Researcher: An exposed methionine lies among the hydrophobic side chains of this site, on the PTS HPr component phosphorylation site protein from Lachnospiraceae bacterium KH1T2.

The target sequence is: MPQSVKVSLGNEKQIKDFLNINMKSDCEIDVVNGQSYVDGKSVIGLMTLNLYEPLEVYVIGNQNEVEEVKERYQNSNLLYTE

The starting minibinder, 77 residues long, is: MSDPLKELQEKVKEYMKEQKELRKEGKEDEIVELLKEFVEEIKDSDVFKNLPEKQKKVAKEILKILEEAIEELEEED

Predicted complex (target, then binder):
Amino acid sequence: MPQSVKVSLGNEKQIKDFLNINMKSDCEIDVVNGQSYVDGKSVIGLMTLNLYEPLEVYVIGNQNEVEEVKERYQNSNLLYTE
Amino acid sequence: MSDPLKELQEKVKEYMKEQKELRKEGKEDEIVELLKEFVEEIKDSDVFKNLPEKQKKVAKEILKILEEAIEELEEED
């Protein structure tokens, strides 16, 4: 079952790491923007997000690929935990 | 009072739509030119200048990342 994760993109490094992880994955990455979604692989699209708050992100794919993406988010210190 | 963030969102949607069409047609050189036009338009726009400081900082960092991506696409040989 897909569940969202919360991601912090508060600086340039986190933004770059997020994009790099997403672009290397076959998963679909949907970032919540109000009642719509932004493609997590789109640099232009991320410009419209409210990056001073944690973002809800859906990683959609087969279970092994989804777990790998989430582990990479954690290893890059992108996951919001509070 | 106009909302600079909504104006930015509208411009972003237009460019993303055009980029999607060019990608379907395999026109990579035209995508690079489109991205360059976007960067120039945003940098010179009143929309960018009128963004709240926190959002302006974010936009600057995204523009940097986009410029680096453009350079990588031009180095593709």

Modeller: That methionine is target M47. Every structure here is predicted, and every effect comes from comparing computed interfaces, not from measurement.

Researcher: Taking the starting binder as the baseline, what do V12→I in helix 1 and I65→M and E68→S in helix 4 do together?

Modeller: The mutant ranks worse. In the baseline, V12 rests on target I44 and T48, I65 on target I15 and K16, and E68 forms a salt bridge with that lysine. Serine gives up the charge, but the mutant cannot be placed reliably, so its new contacts are unknown.

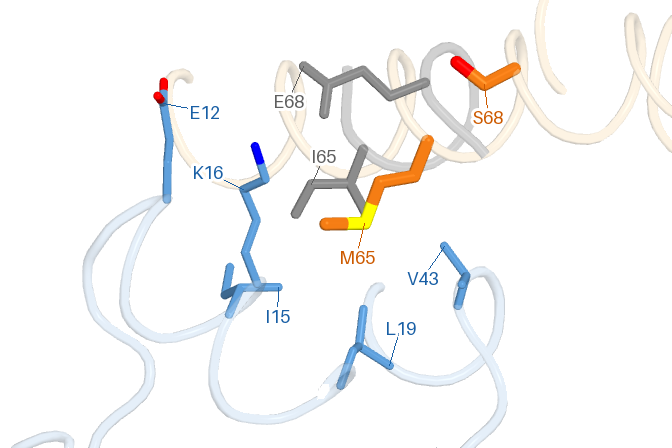
Binder I65→M and E68→S near target E12, I15 and K16, with old side chains gray, new ones orange and target residues blue. The close-ups each come from a single predicted structure, whose polar contacts are dashed; some don't hold up in repeat predictions, and the text doesn't count them.

Researcher: What about E68→D alone?

Modeller: Predicted affinity holds about level, and the baseline stays. Aspartate keeps both the salt bridge to target K16 and the like charge near target E12, suggesting that the acid's length matters little.

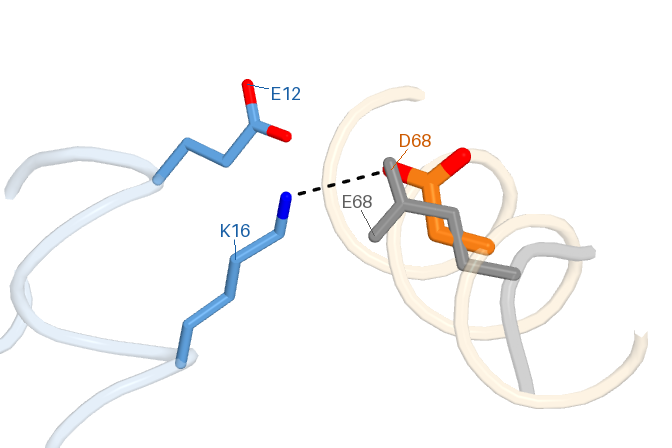
Binder E68→D beside target E12 and K16.

Researcher: And L8→F, F38→R and I62→L, in helices 1, 2 and 4?

Modeller: The modelled interface deteriorates, with no dependable binding geometry. The original residues all touch target M47, while F38 also meets target I44, and I62 target I15 and V43. Burying a charged arginine there is plausibly costly, though the swaps cannot be separated.

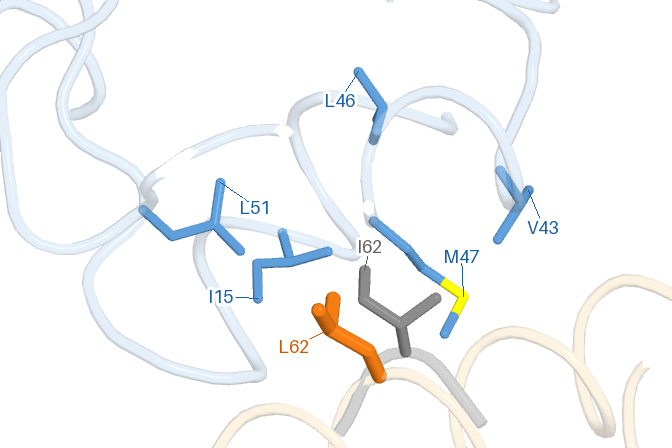
Binder I62→L among target I15, V43 and M47.

Researcher: How does V58→N in helix 4 fare?

Modeller: It ranks about the same and is not kept. Asparagine lies against target L51, as valine does, and adds a hydrogen bond to the backbone of target L49. Elsewhere, binder Y15 reaches target I44 and binder R23 pairs with target D39. The contacts do not explain why these gains bring no benefit.

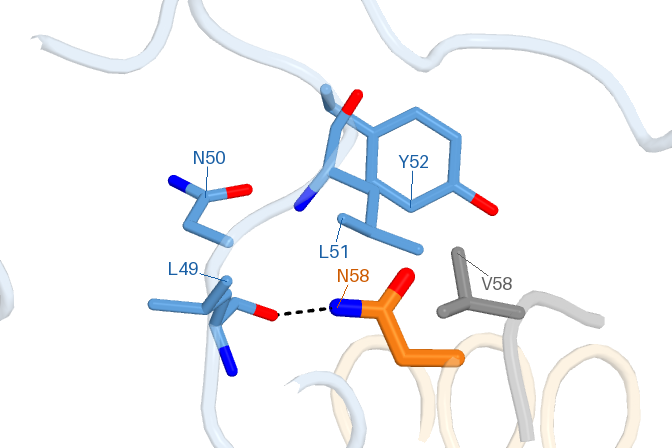
Binder V58→N beside target L49, N50, L51 and Y52.

Researcher: Suppose the swaps are V12→F, I65→V and E68→H.

Modeller: That is expected to be a weaker binder, and its placement is uncertain. Phenylalanine may crowd target I44 and T48, valine has less reach toward target I15 and K16, and histidine offers that lysine no negative charge. Any or several of these could matter.

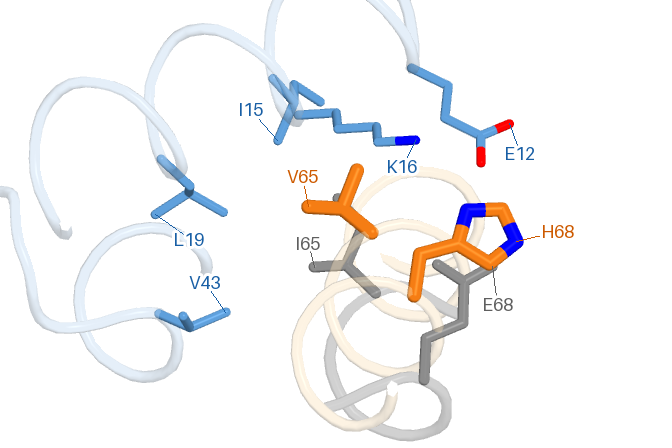
Binder I65→V and E68→H near target E12, I15 and K16.

Researcher: What happens with I65→Y, L66→R and E68→S, all in helix 4?

Modeller: Predicted affinity falls, and no trustworthy arrangement emerges. Binder L66 normally meets target V43 and I44, nonpolar neighbours that probably suit arginine poorly. The mutant also adds bulk where I65 meets target I15 and removes the acid facing target K16.

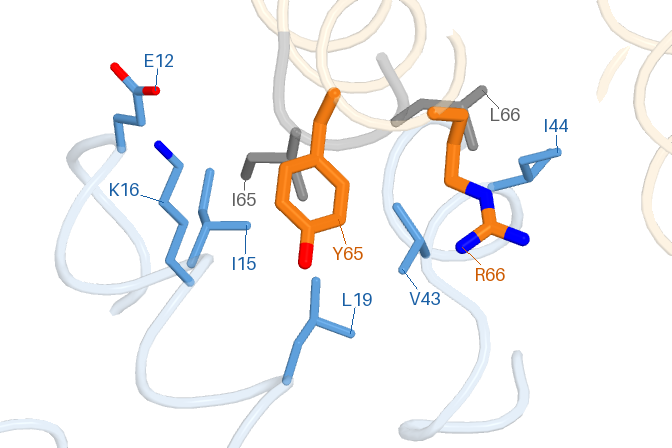
Binder I65→Y and L66→R near target I15, K16, V43 and I44.

Researcher: And V12→H with I62→W and E68→Q?

Modeller: This ranks worse, without a reliable pose to inspect. Tryptophan may be too large for the space I62 fills between target I15, V43 and M47. However, histidine also brings polarity toward target I44, and glutamine cannot form the salt bridge to target K16.

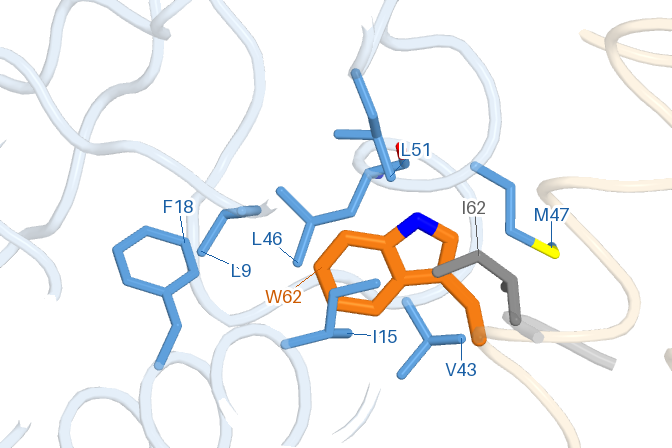
Binder I62→W among target I15, F18, V43 and M47.

Researcher: What comes of A59→Y and I65→M in helix 4?

Modeller: The ranking is essentially unchanged, so the baseline stands. Alanine only grazes target M47, whereas tyrosine covers target M47 and L51 and hydrogen-bonds to the L49 backbone. Methionine stays on target K16 but trades I15 for L19. Binder E61 also replaces E68 as the partner of target K16, so gains and losses may cancel.

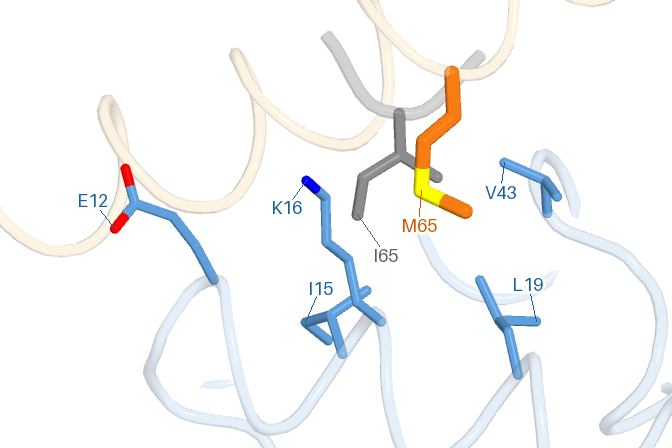
Binder I65→M near target I15, K16 and L19.

Researcher: How about M16→L in helix 1, with Q55→L and L63→S in helix 4?

Modeller: The modelled interface deteriorates, leaving the new contacts unresolved. In the baseline, M16 lies over target I44 and G45, L63 meets target M47, and Q55 just brushes target Y52. Branched leucine might fit less well than flexible methionine, and serine would give less nonpolar cover.

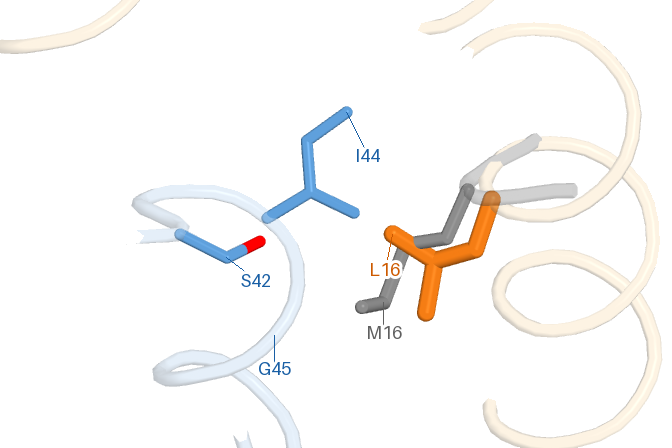
Binder M16→L, laid onto the earlier design's pose, beside target S42, I44 and G45.

Researcher: What does Q19→E do in helix 1?

Modeller: Predicted affinity rises, and this becomes the baseline. Glutamine hardly reaches target I44, while glutamate hydrogen-bonds to target S42. A carboxylate is a good acceptor for a serine hydroxyl, and it may help seat the helix, since binder V12 now meets target G45 and Y15 meets target I44. Binder Q55 also gains a hydrogen bond to the backbone of target L49.

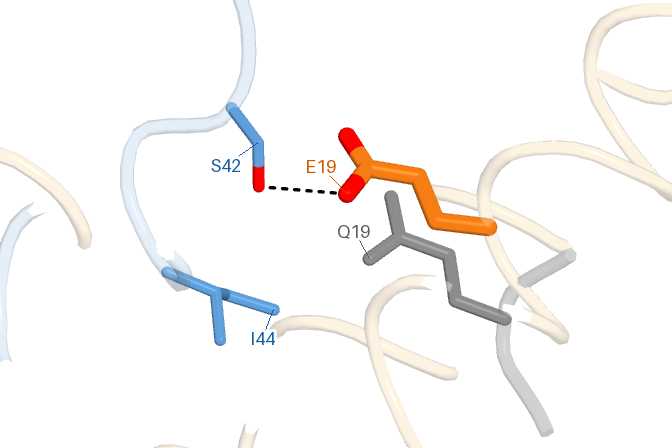
Binder Q19→E beside target S42 and I44.

Researcher: On that baseline, what of V58→I and A69→I in helix 4?

Modeller: The mutant ranks better, and both swaps carry forward. Binder I58 keeps target L51 and Y52 while exchanging M47 for N50. Binder I69 reaches target V43, where alanine has no lasting contact. The added hydrophobic bulk probably fills gaps, though either swap could supply the gain.

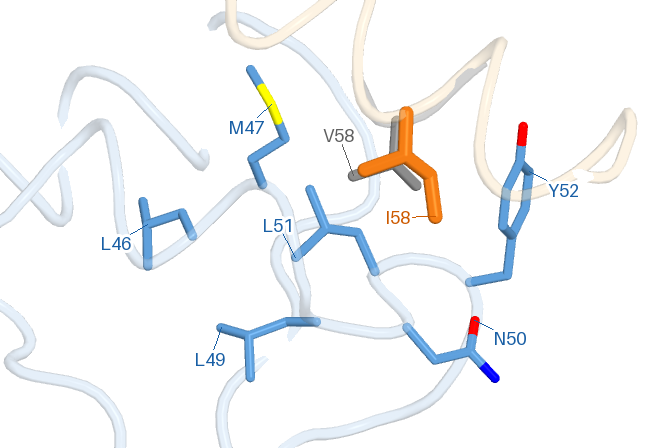
Binder V58→I near target M47, N50, L51 and Y52.

Researcher: And L8→D together with I69→M?

Modeller: Predicted affinity falls sharply. Binder L8 sits against target M47 and T48, but aspartate holds no steady contact, and position 69 moves from target V43 to L19. The whole binder shifts: E19 gains hydrogen bonds to the target backbone, while V12 loses target I44 and G45. A charge replacing hydrophobic packing is the likely trouble, although it is not isolated.

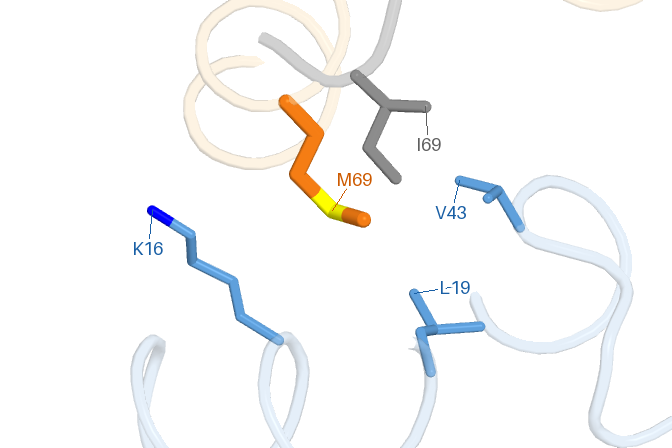
Binder I69→M near target K16, L19 and V43.

Researcher: What follows from I42→L in helix 2 and E61→M in helix 4?

Modeller: The modelled interface improves, giving a new baseline. Leucine settles against target M47, which isoleucine only skims. Binder E61 holds a negative charge near target E12, whereas methionine lies along target N11, E12 and I15. Closer packing and relief of repulsion may both contribute.

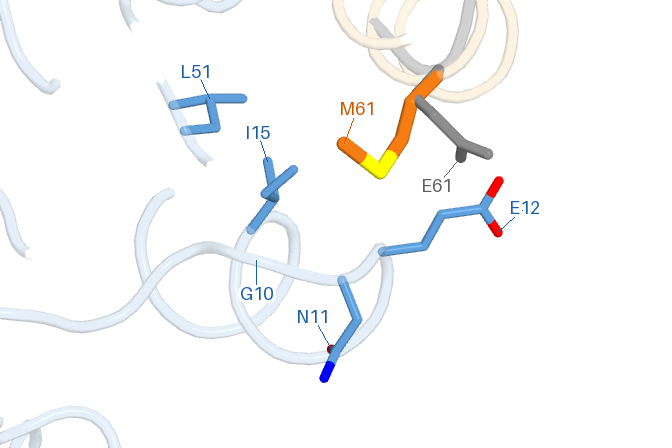
Binder E61→M beside target N11, E12 and I15.

Researcher: What about R23→M in helix 1?

Modeller: It is expected to be a weaker binder. The arginine leans on target M23, which the shorter replacement scarcely reaches. Binder V12 also loses target G45, and M61 loses target E12, so the cost may extend beyond the swapped residue.

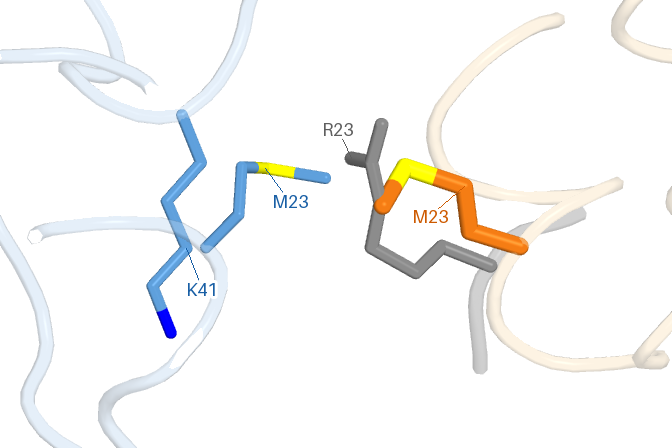
Binder R23→M near target M23 and K41.

Researcher: And the pair L8→I and L66→Q?

Modeller: That ranks worse. Isoleucine makes only glancing contact with target M47, suggesting that shape matters at position 8 as well as hydrophobicity. Glutamine keeps target V43 and adds I44, but sets a polar amide against them. Binder I69 also loses target V43, and R23 loses target M23.

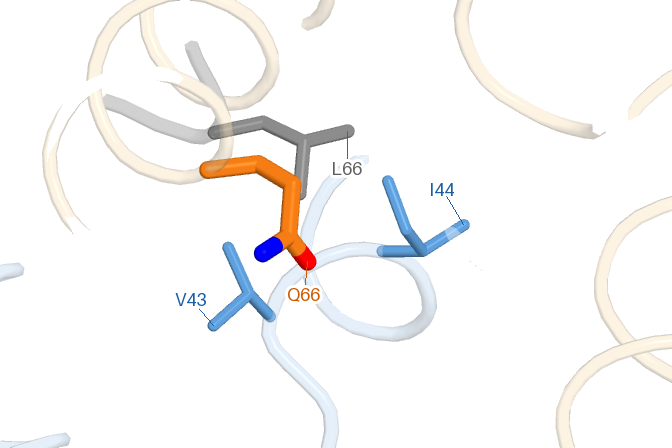
Binder L66→Q beside target V43 and I44.

Researcher: How does R23→F compare with the baseline?

Modeller: Predicted affinity falls. The ring loses arginine's contact with target M23 and finds no steady substitute, while binder V12 leaves target G45 and I62 leaves target L51. As with methionine, the loss of reach or positive charge may be responsible.

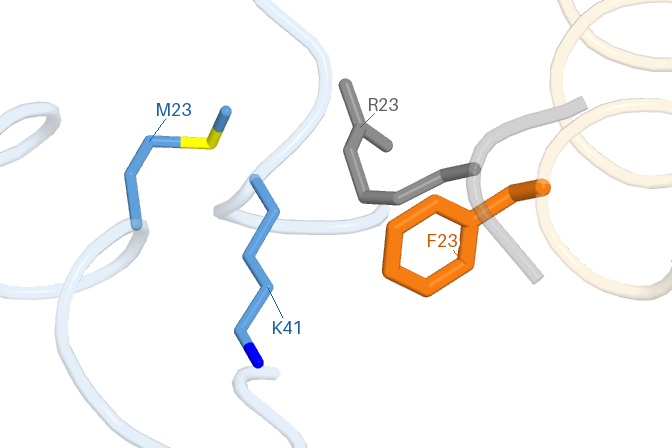
Binder R23→F near target M23 and K41.

Researcher: What about E10→D in helix 1, with I65→V and L66→A?

Modeller: This is expected to be a stronger binder, and it becomes the baseline. Neither acid at position 10 engages the target steadily. Valine retains target E12, I15 and K16, and alanine retains target V43. Smaller side chains may let neighbours approach, since binder L35 gains target V43 and M61 gains target L51. Other contacts lapse, including binder R23 with target M23, so the explanation is tentative.

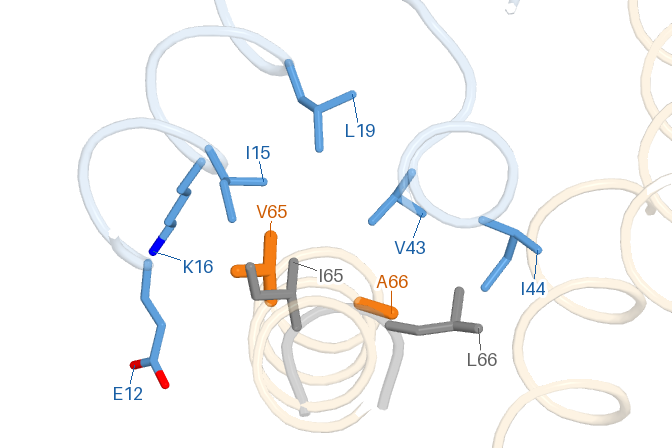
Binder I65→V and L66→A near target E12, I15, K16 and V43.

Researcher: And F38→I with E68→Y?

Modeller: The modelled interface deteriorates. Position 38 still meets target I44. Tyrosine rests against target K16 but cannot replace the salt bridge, and binder E72 loses its own bridge to that lysine. Lost charge pairing is a plausible cause, though the smaller residue at 38 may contribute.

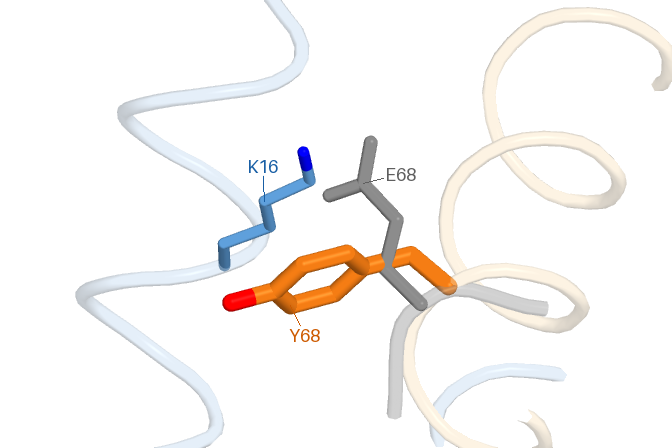
Binder E68→Y beside target K16.

Researcher: Which design is best overall?

Modeller: The one carrying E10→D, Q19→E, I42→L, V58→I, E61→M, I65→V, L66→A and A69→I. It ranks far better than the start, and its interface is predicted with confidence.

Its sequence is: MSDPLKELQDKVKEYMKEEKELRKEGKEDEIVELLKEFVEELKDSDVFKNLPEKQKKIAKMILKVAEEIIEELEEED

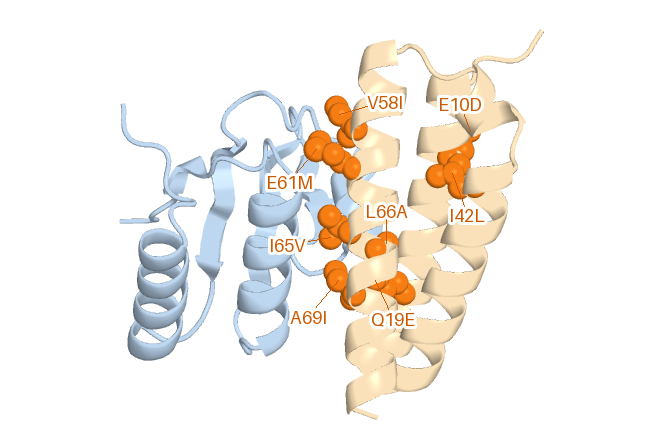
The whole final complex, with the target pale blue, the binder pale orange and side chains that differ from the start as orange spheres.

Researcher: What does this target want from a binder?

Modeller: The predictions favor fitted hydrophobic cover over target V43, I44 and M47. Binder I62 is central, supported by L8, V12, Y15, L35, F38, L42, L63 and I69. Binder I58 covers target L51 and Y52, uncharged M61 lies beside target E12, and small residues suit 65 and 66, although these swaps arrive in groups.

Around the rim, they favor glutamate at binder 19 for target S42, the only gain traced to a single swap. They also favor acids at 68 and 72 for target K16, and arginine over methionine or phenylalanine at 23. Judging from combined swaps, they disfavor charged or polar residues at 8, 38, 63 and 66, large rings at 12 and 62, and removal of the acid at 68.